Biochemist: The target is the putative ATP-dependent zinc protease domain-containing protein from an unclassified Oleiphilus.

Target sequence: MSHDNFSKNGNLSEEQTIVGSSFAKYLDGKILLGAVEYADLPGLHLFNVQVRVDTGANNSSLHVENIEYEERDNETWVSFDLPKDVFPDRRASRRSAKLVDKRLVKTNNEAKEKRCLIEASVCIGKSHWTIPITLTDRSNMRYPMLLGRTAMAGRALVDPESEYIQSAYRMSVNYA

Starting minibinder: QTPEEIEAKADQVLKDMVINLKETKDDFDYYTKHFINILQRLGASDKIIERLVKKYRKEWEKSQQ

The two are predicted to dock like this:
Amino acid sequence: MSHDNFSKNGNLSEEQTIVGSSFAKYLDGKILLGAVEYADLPGLHLFNVQVRVDTGANNSSLHVENIEYEERDNETWVSFDLPKDVFPDRRASRRSAKLVDKRLVKTNNEAKEKRCLIEASVCIGKSHWTIPITLTDRSNMRYPMLLGRTAMAGRALVDPESEYIQSAYRMSVNYA
Amino acid sequence: QTPEEIEAKADQVLKDMVINLKETKDDFDYYTKHFINILQRLGASDKIIERLVKKYRKEWEKSQQ
């Protein structure tokens, strides 16, 4: 993209001074994310999922239900339901993925919960990469998905005053 | 990115999409527009998209027999 098409008028000033605009969707190869974005998880057949961008969380999480484990060819797999009220556009409810890690975490009532970690491909804007993401069976999540630091490190910059920065880019690509 | 790098990324995305479809017998055609949209955003040409969607649709159909 040649910036010499811009004079010293407001267009150049807008690109250089306005955070969160369509001109500021990427900075030095990193994706710019607002506080909330839409993500696709194509390997899970999830599209246009609202995701909270959360620099205060180490791990990403996905709201699922009915987590079960099974062995397939000497590998542990996890299967789970995508709740219809959380993912209203899903067709089949069941999904499966390879288990990457399984760890016990304390809950507020001192009981330990098993949490699955899987790897999932994620698409936000023009960016596609693989993230570690935990599966959580909690009904009080405000958003179906949370994007944590392990997914963002080295890849993203966060603008906390903006939302859905990448959705405007998605609309441009869809109409082009 | 080179055309080869774009195609490899697009292939991996479609491969990931098809894995769960094979198990759930879900409708490949229902998701085709979503597949195409993602591949376009990744920079894949119409020729690459057509080839890859055809490839993985055949693989999905084979798994449903």

Structural biologist: All the structures and effects on binding we discuss are computed predictions, not measurements.

Biochemist: What does p.Asp16Gly do in the binder's first helix?

Structural biologist: Asp16 hydrogen-bonds to the target's Ser121. The mutant ranks level with the starting design, which remains our template, the best design so far. Glycine gives up that bond and only grazes target Gly43, so the bond seems dispensable here.

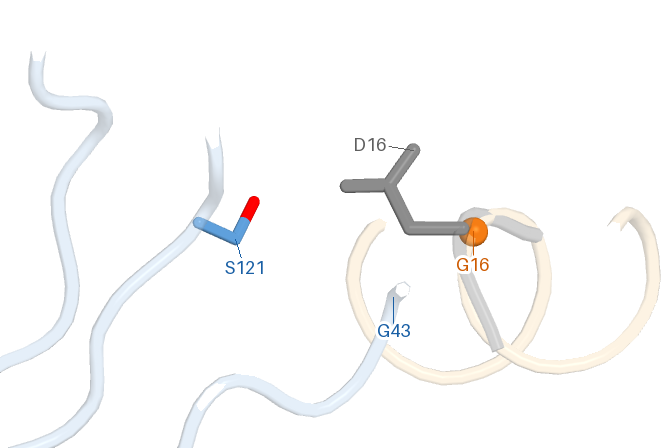
The p.Asp16Gly site near target Gly43 and Ser121, with the old side chain gray, the new orange and target residues blue. The close-ups each come from a single predicted structure, whose polar contacts are dashed; the text counts only contacts that most of the models share.

Biochemist: How about p.Asp26Glu+p.Thr32Asn+p.Ile48Val?

Structural biologist: Asp26, in the second helix, hydrogen-bonds to the backbone of target Ala92, while the other two make no lasting target contact. The prediction is essentially unchanged. Glu26 keeps the bond, rests against Ala92 and reaches target His45, but binder Tyr30 loses its bond to the backbone of target Asp89. These changes may cancel out.

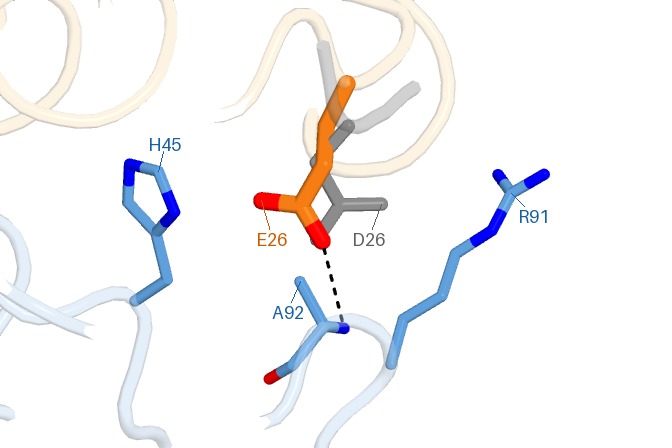
The p.Asp26Glu substitution with target His45, Arg91 and Ala92.

Biochemist: And p.Met17Leu+p.Asn20Tyr+p.Arg41Gln?

Structural biologist: Met17 lies against target Pro42, and its backbone bonds to His45. Asn20, in the following loop, touches that histidine and bonds to the target's Gly43 backbone. Arg41, in the second helix, forms a salt bridge with target Asp40 and bonds to the Gly125 backbone. The mutant ranks far worse, with no reliable binding mode predicted. Glutamine cannot make that salt bridge, but any of the three substitutions could be responsible.

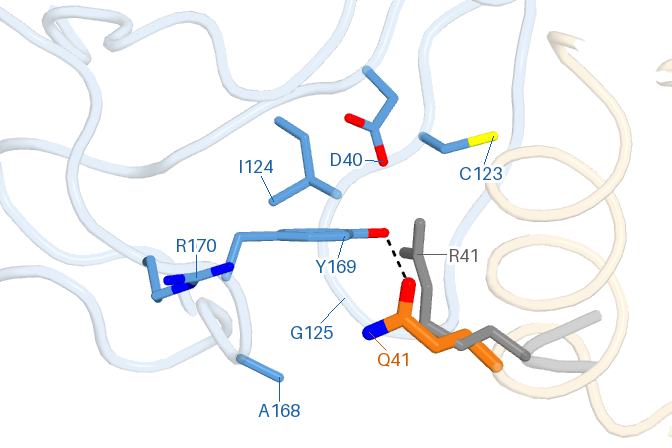
The p.Arg41Gln site with target Asp40, Gly125, Arg170 and neighbors.

Biochemist: What happens with p.Lys9Asn?

Structural biologist: Lys9, in the first helix, only brushes target His128. There is no real predicted gain or loss. Asparagine is just as peripheral, which probably explains the tolerance, although binder Ile38 slips off target Pro42.

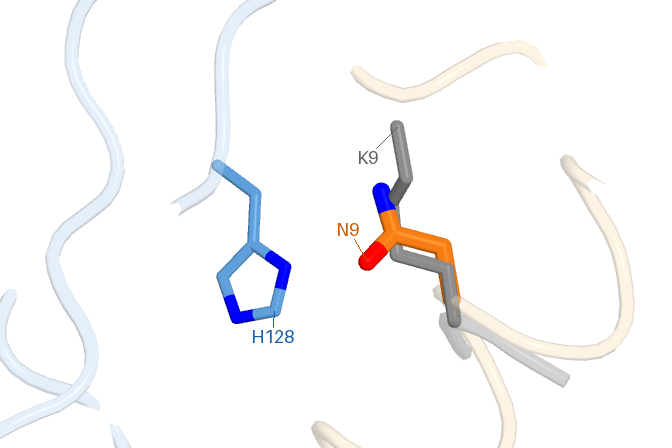
The p.Lys9Asn substitution beside target His128.

Biochemist: What about p.Ile38Met?

Structural biologist: Ile38, in the second helix, sits against target Asp40, Pro42 and Phe47. This mutant ranks alongside the template. Methionine keeps Pro42 and Phe47 and trades Asp40 for Cys123, which binder Leu42 now touches too. This largely nonpolar patch seems to accept either hydrophobic shape.

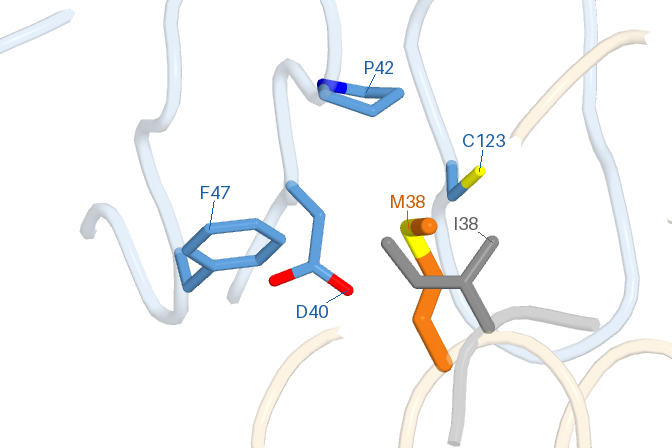
The p.Ile38Met substitution among target Asp40, Pro42, Phe47 and Cys123.

Biochemist: And its neighbor, with p.Asn37Val?

Structural biologist: Asn37 makes only glancing contact with target Asn174. The mutant comes out behind in the prediction. Valine finds no stable partner, and binder Ile38 leaves target Pro42 while binder Tyr31 picks up Arg91. The contacts don't clearly explain the loss, though a beta-branched residue may suit this helix poorly.

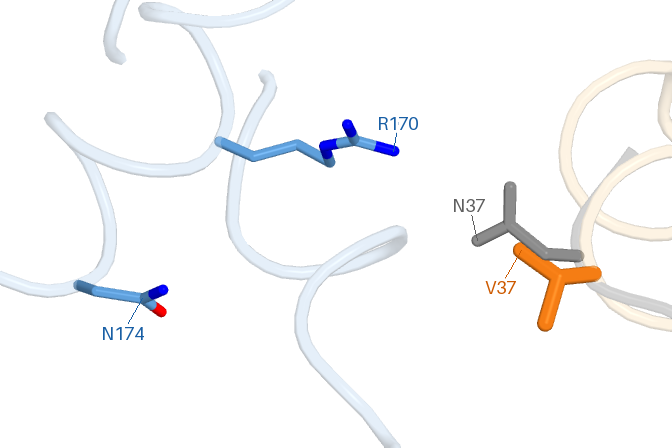
The p.Asn37Val substitution near target Arg170 and Asn174.

Biochemist: How does p.Arg41Ile fare?

Structural biologist: Arg41 holds target Asp40 and the Gly125 backbone, despite the nearby positive charge of target Arg170. The substitution is a predicted loss. Isoleucine leans on target Lys126 and Tyr169 instead, and binder Tyr30 loses its backbone partner. Nonpolar packing apparently cannot replace arginine's salt bridge and hydrogen bond.

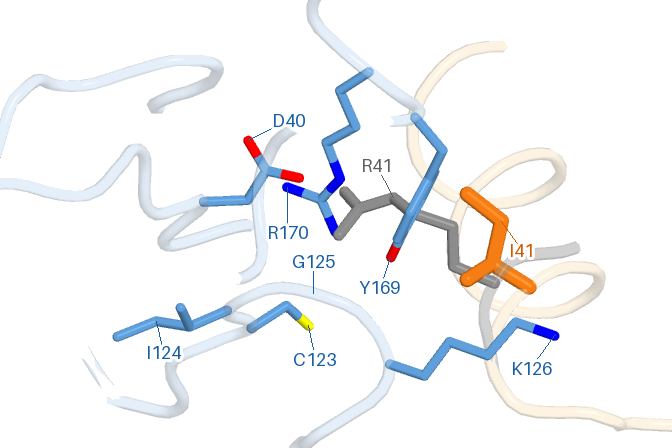
The p.Arg41Ile substitution with target Asp40, Gly125, Lys126, Tyr169 and neighbors.

Biochemist: What does p.Lys9Ser give?

Structural biologist: Lys9, again, scarcely reaches target His128. The ranking hardly moves, so we still have the starting template. Serine also just skims His128. Binder Gln12 settles against that histidine, while Tyr30 and Ile38 lose their contacts with target Asp89 and Pro42. Position 9 seems to contribute little.

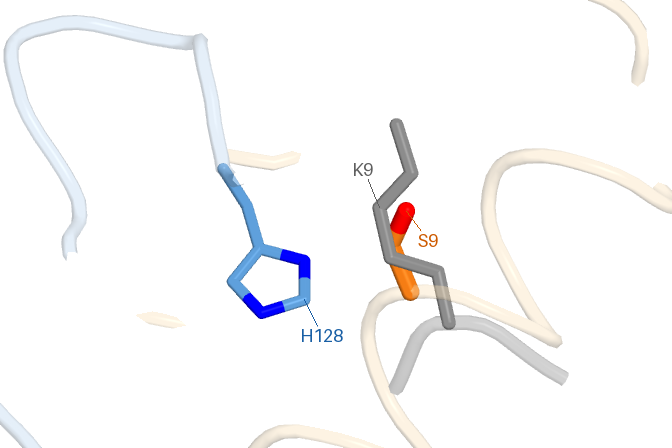
The p.Lys9Ser substitution beside target His128.

Biochemist: What about p.Tyr31Ala?

Structural biologist: Tyr31, in the second helix, lies against target His45 and Phe47. The mutant outperforms the template in silico by a wide margin and replaces it. Alanine hardly reaches either residue, but the first helix gains contacts: binder Gln12 with target His128, Asp16 with Pro42, and Met17 with His45. In the loop, binder Leu21 releases target His45, and Glu23 releases Arg72 and Ser96. The bulky ring may have kept the first helix from seating closely.

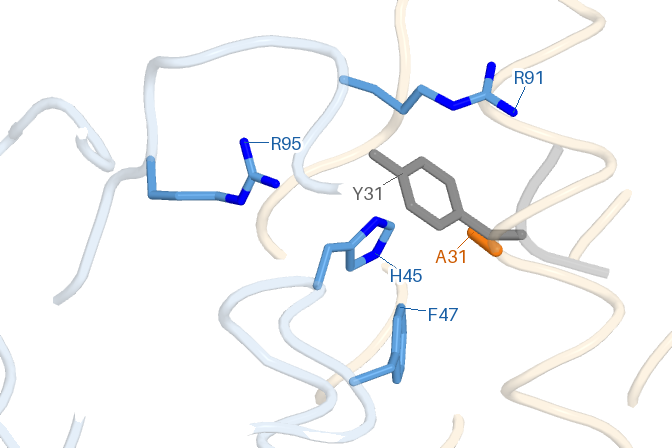
The p.Tyr31Ala substitution with target His45, Phe47, Arg91 and Arg95.

Biochemist: On that template, what does p.Asp16Glu do?

Structural biologist: Asp16 now touches target Pro42 as well as bonding to Ser121. The mutant ranks lower. Glutamate keeps the bond but not the Pro42 contact, and binder Met17, Asn20 and Lys22 each lose an interaction with target His45. Since glycine was tolerated on the earlier template, extra length is the likely problem, perhaps nudging this stretch away.

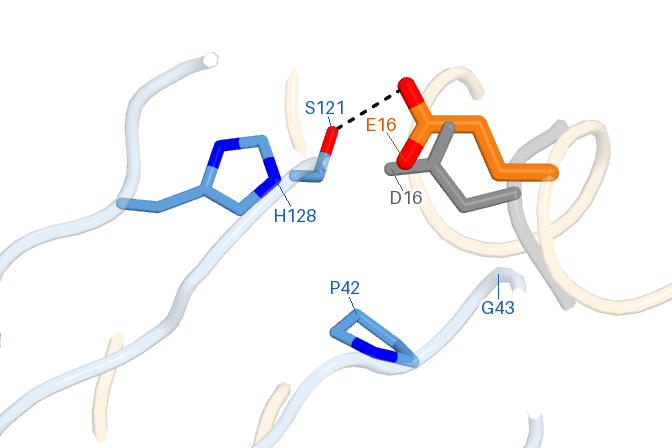
The p.Asp16Glu substitution with target Pro42, Gly43, Ser121 and His128.

Biochemist: And p.Leu42Lys?

Structural biologist: The binder's Leu42, in the second helix, lightly touches target Lys126 and His128. This is a large predicted loss, and the complex can no longer be modelled with confidence. Such faint contacts don't explain it. A positive charge beside target Lys126 may be unwelcome, or leucine may support the binder's own fold.

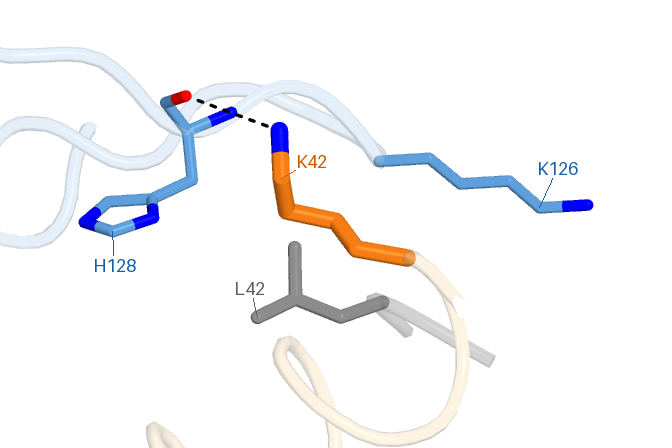
The p.Leu42Lys site near target Lys126 and His128.

Biochemist: How about p.Lys9Val+p.Met17Gln+p.Ala31Lys?

Structural biologist: Lys9 and Ala31 are only marginally in contact, whereas Met17 now spans target Pro42, His45 and Phe47. The mutant falls far behind in the prediction and has no dependable docked position. Making Met17 polar could weaken the hydrophobic center, and Lys31 could restore crowding, but we cannot separate the effects.

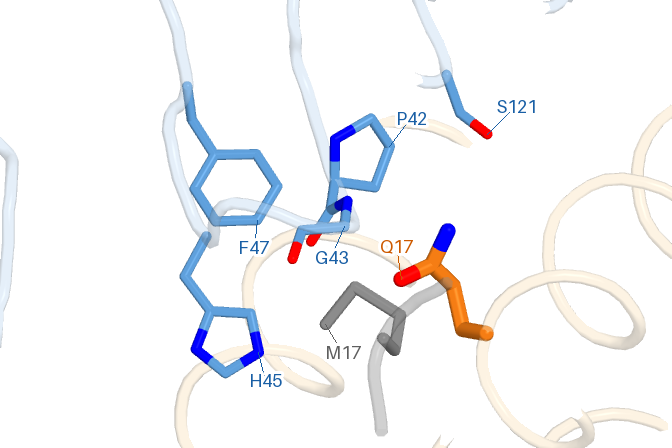
The p.Met17Gln site with target Pro42, Gly43, His45, Phe47 and Ser121.

Biochemist: What comes of p.Asp27Ser?

Structural biologist: Asp27, in the second helix, lies against target Arg91 and forms a salt bridge with it. The mutant ranks much lower. Serine holds nothing steadily. Binder Asp16 and Met17 leave target Pro42 and Gln12 leaves His128, while Leu21 and Glu23 regain their starting contacts. That charge pair probably helps hold the arrangement that came with Ala31.

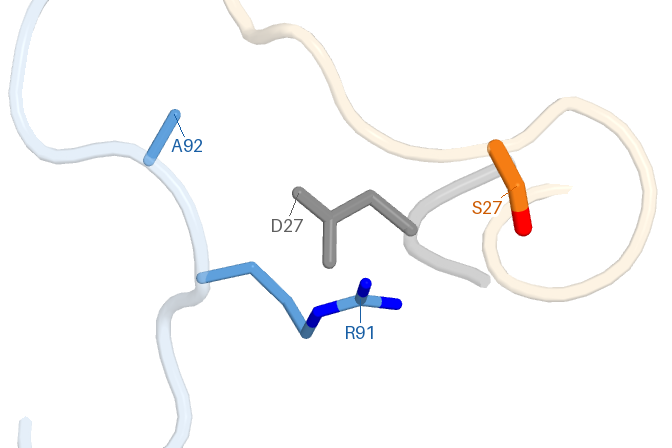
The p.Asp27Ser substitution near target Arg91 and Ala92.

Biochemist: And p.Arg41Trp?

Structural biologist: On this template, Arg41 engages target Tyr169 in addition to Asp40 and Gly125. The mutant underperforms badly in silico, leaving no trustworthy model of the complex. Tryptophan is bulky and uncharged, so, as with isoleucine, losing arginine's charge and polar reach is a likely cause.

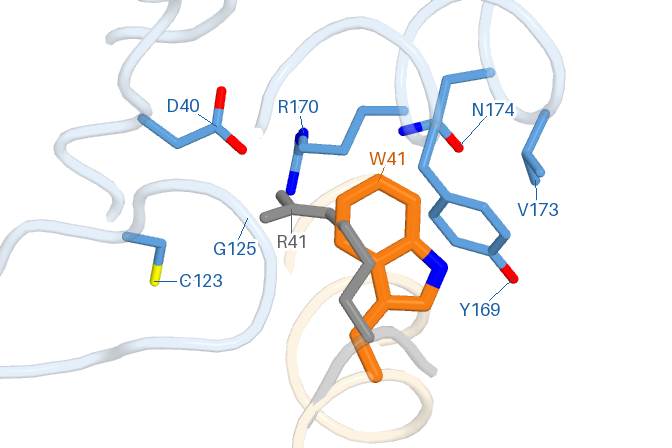
The p.Arg41Trp site with target Asp40, Gly125, Tyr169 and neighbors.

Biochemist: What about p.Asn37Arg?

Structural biologist: Asn37 now just grazes target Val173. The mutant ranks about even, and the template stays. Arg37 gains a salt bridge to target Asp40 but sits near the like charge of Arg170, and binder Arg41 loses its hydrogen bond to Gly125. The benefits and costs plausibly balance.

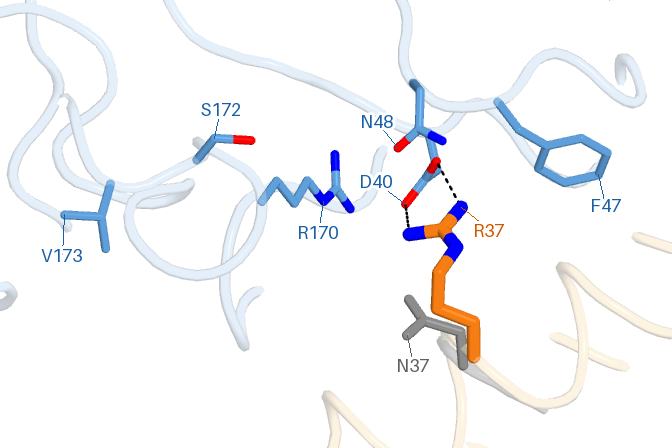
The p.Asn37Arg substitution with target Asp40, Arg170, Val173 and neighbors.

Biochemist: How does p.Ala31Asp+p.Ile48Leu+p.Gln64Leu fare?

Structural biologist: Ala31 is only just within reach of target His45 and Phe47, and the other two, in the third helix, have no persistent target contact. The mutant ranks better and becomes the template, carrying all three forward. Asp31 rests on His45 and hydrogen-bonds to it. Binder Asn20 now packs against that histidine, and Lys22 switches from packing to hydrogen bonding there while touching target Ala92. A compact acceptor plausibly suits His45, but the leucines, though still off the interface, could contribute through the fold.

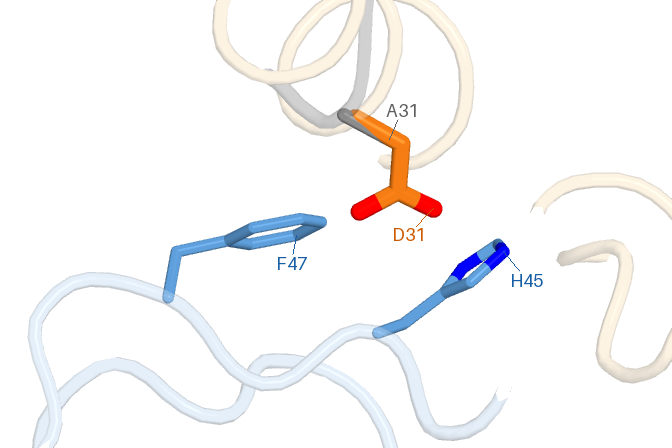
The p.Ala31Asp substitution beside target His45 and Phe47.

Biochemist: What happens with p.Lys22Arg+p.Asp31Ser+p.Leu42Ile?

Structural biologist: Lys22 and Asp31 both bond to target His45, with Lys22 also against Arg91 and Ala92. Leu42 skims target Lys126 and His128. The result is a large predicted loss. Ser31 keeps its bond and Ile42 stays marginal, but Arg22 has no stable contact, binder Asn20 loses His45, and Asp16 loses Pro42. The loop seems to disengage, though no single substitution can be blamed.

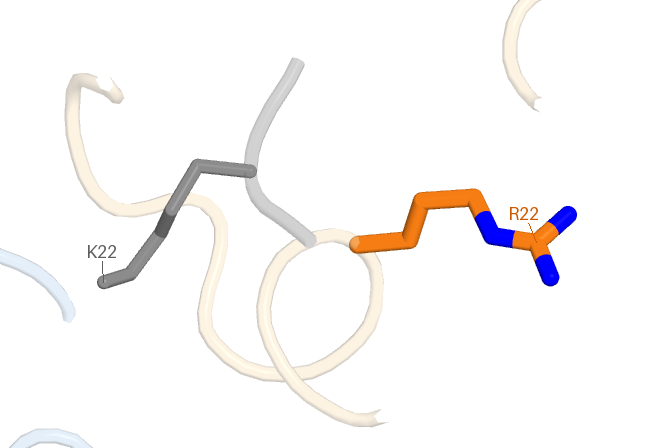
The p.Lys22Arg substitution, with the old binder laid onto the new pose and no target residue close enough to draw.

Biochemist: And p.Met17Phe+p.Asn20Val+p.Asn37Asp?

Structural biologist: Met17 covers target Pro42, His45 and Phe47. Asn20 bonds to the target's Gly43 and Ser96 backbones and, through its own backbone, to His45. Asn37 hardly touches target Arg170. The mutant comes out far behind in the prediction, and the binder shifts position. Phe17 keeps His45 and Phe47 but loses Pro42, Val20 meets target Gly43, Leu44 and His45 without hydrogen bonds, and Asp37 has no steady partner. Losing asparagine's bonds at position 20 may matter, but the substitutions are confounded.

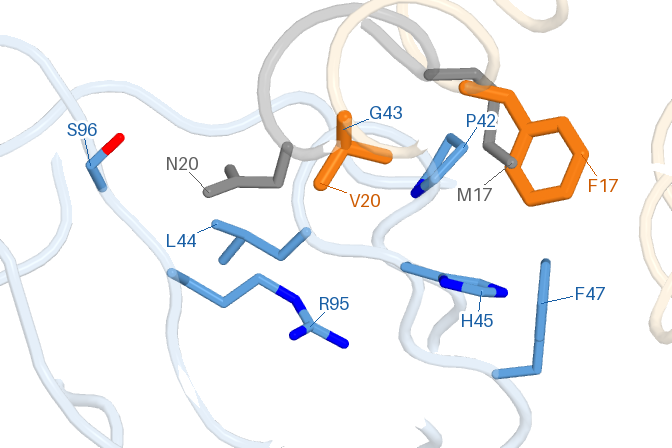
The p.Asn20Val and p.Met17Phe substitutions with target Pro42, Gly43, His45, Phe47, Ser96 and neighbors.

Biochemist: Which design is best overall?

Structural biologist: The one carrying p.Tyr31Asp+p.Ile48Leu+p.Gln64Leu relative to the start. It ranks far higher than the starting design, and its interface is confidently predicted.

Final sequence: QTPEEIEAKADQVLKDMVINLKETKDDFDYDTKHFINILQRLGASDKLIERLVKKYRKEWEKSLQ

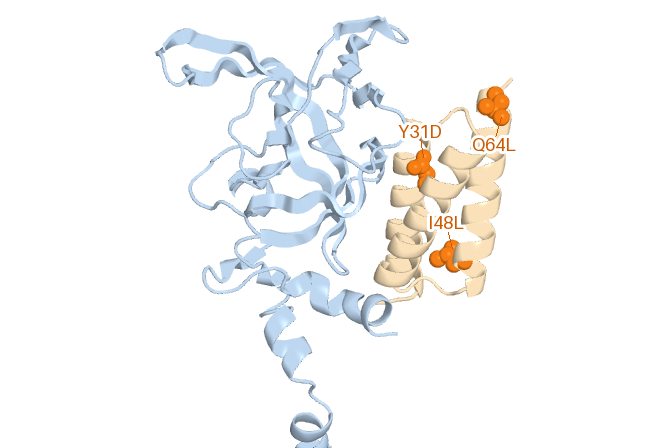
The whole final complex, target pale blue and binder pale orange, with side chains that differ from the start as orange spheres.

Biochemist: So what does this target want from a binder?

Structural biologist: The predictions favor a hydrophobic center, with binder Val13, Met17, His34 and Ile38 covering target Pro42 and Phe47; methionine also serves at 38. On either side, they favor charge pairs: binder Asp27 with target Arg91, and binder Arg41 with target Asp40. Around target His45, they favor a compact residue at binder position 31, alanine or aspartate, rather than tyrosine. The best design also keeps Asn20 and Lys22 there as hydrogen-bonding partners, although these, like Met17, were only changed in combinations.

Binder position 9 looks permissive. The predictions argue against lengthening Asp16, removing the charge at 27, putting hydrophobic residues at 41, or placing valine at 37 or lysine at 42.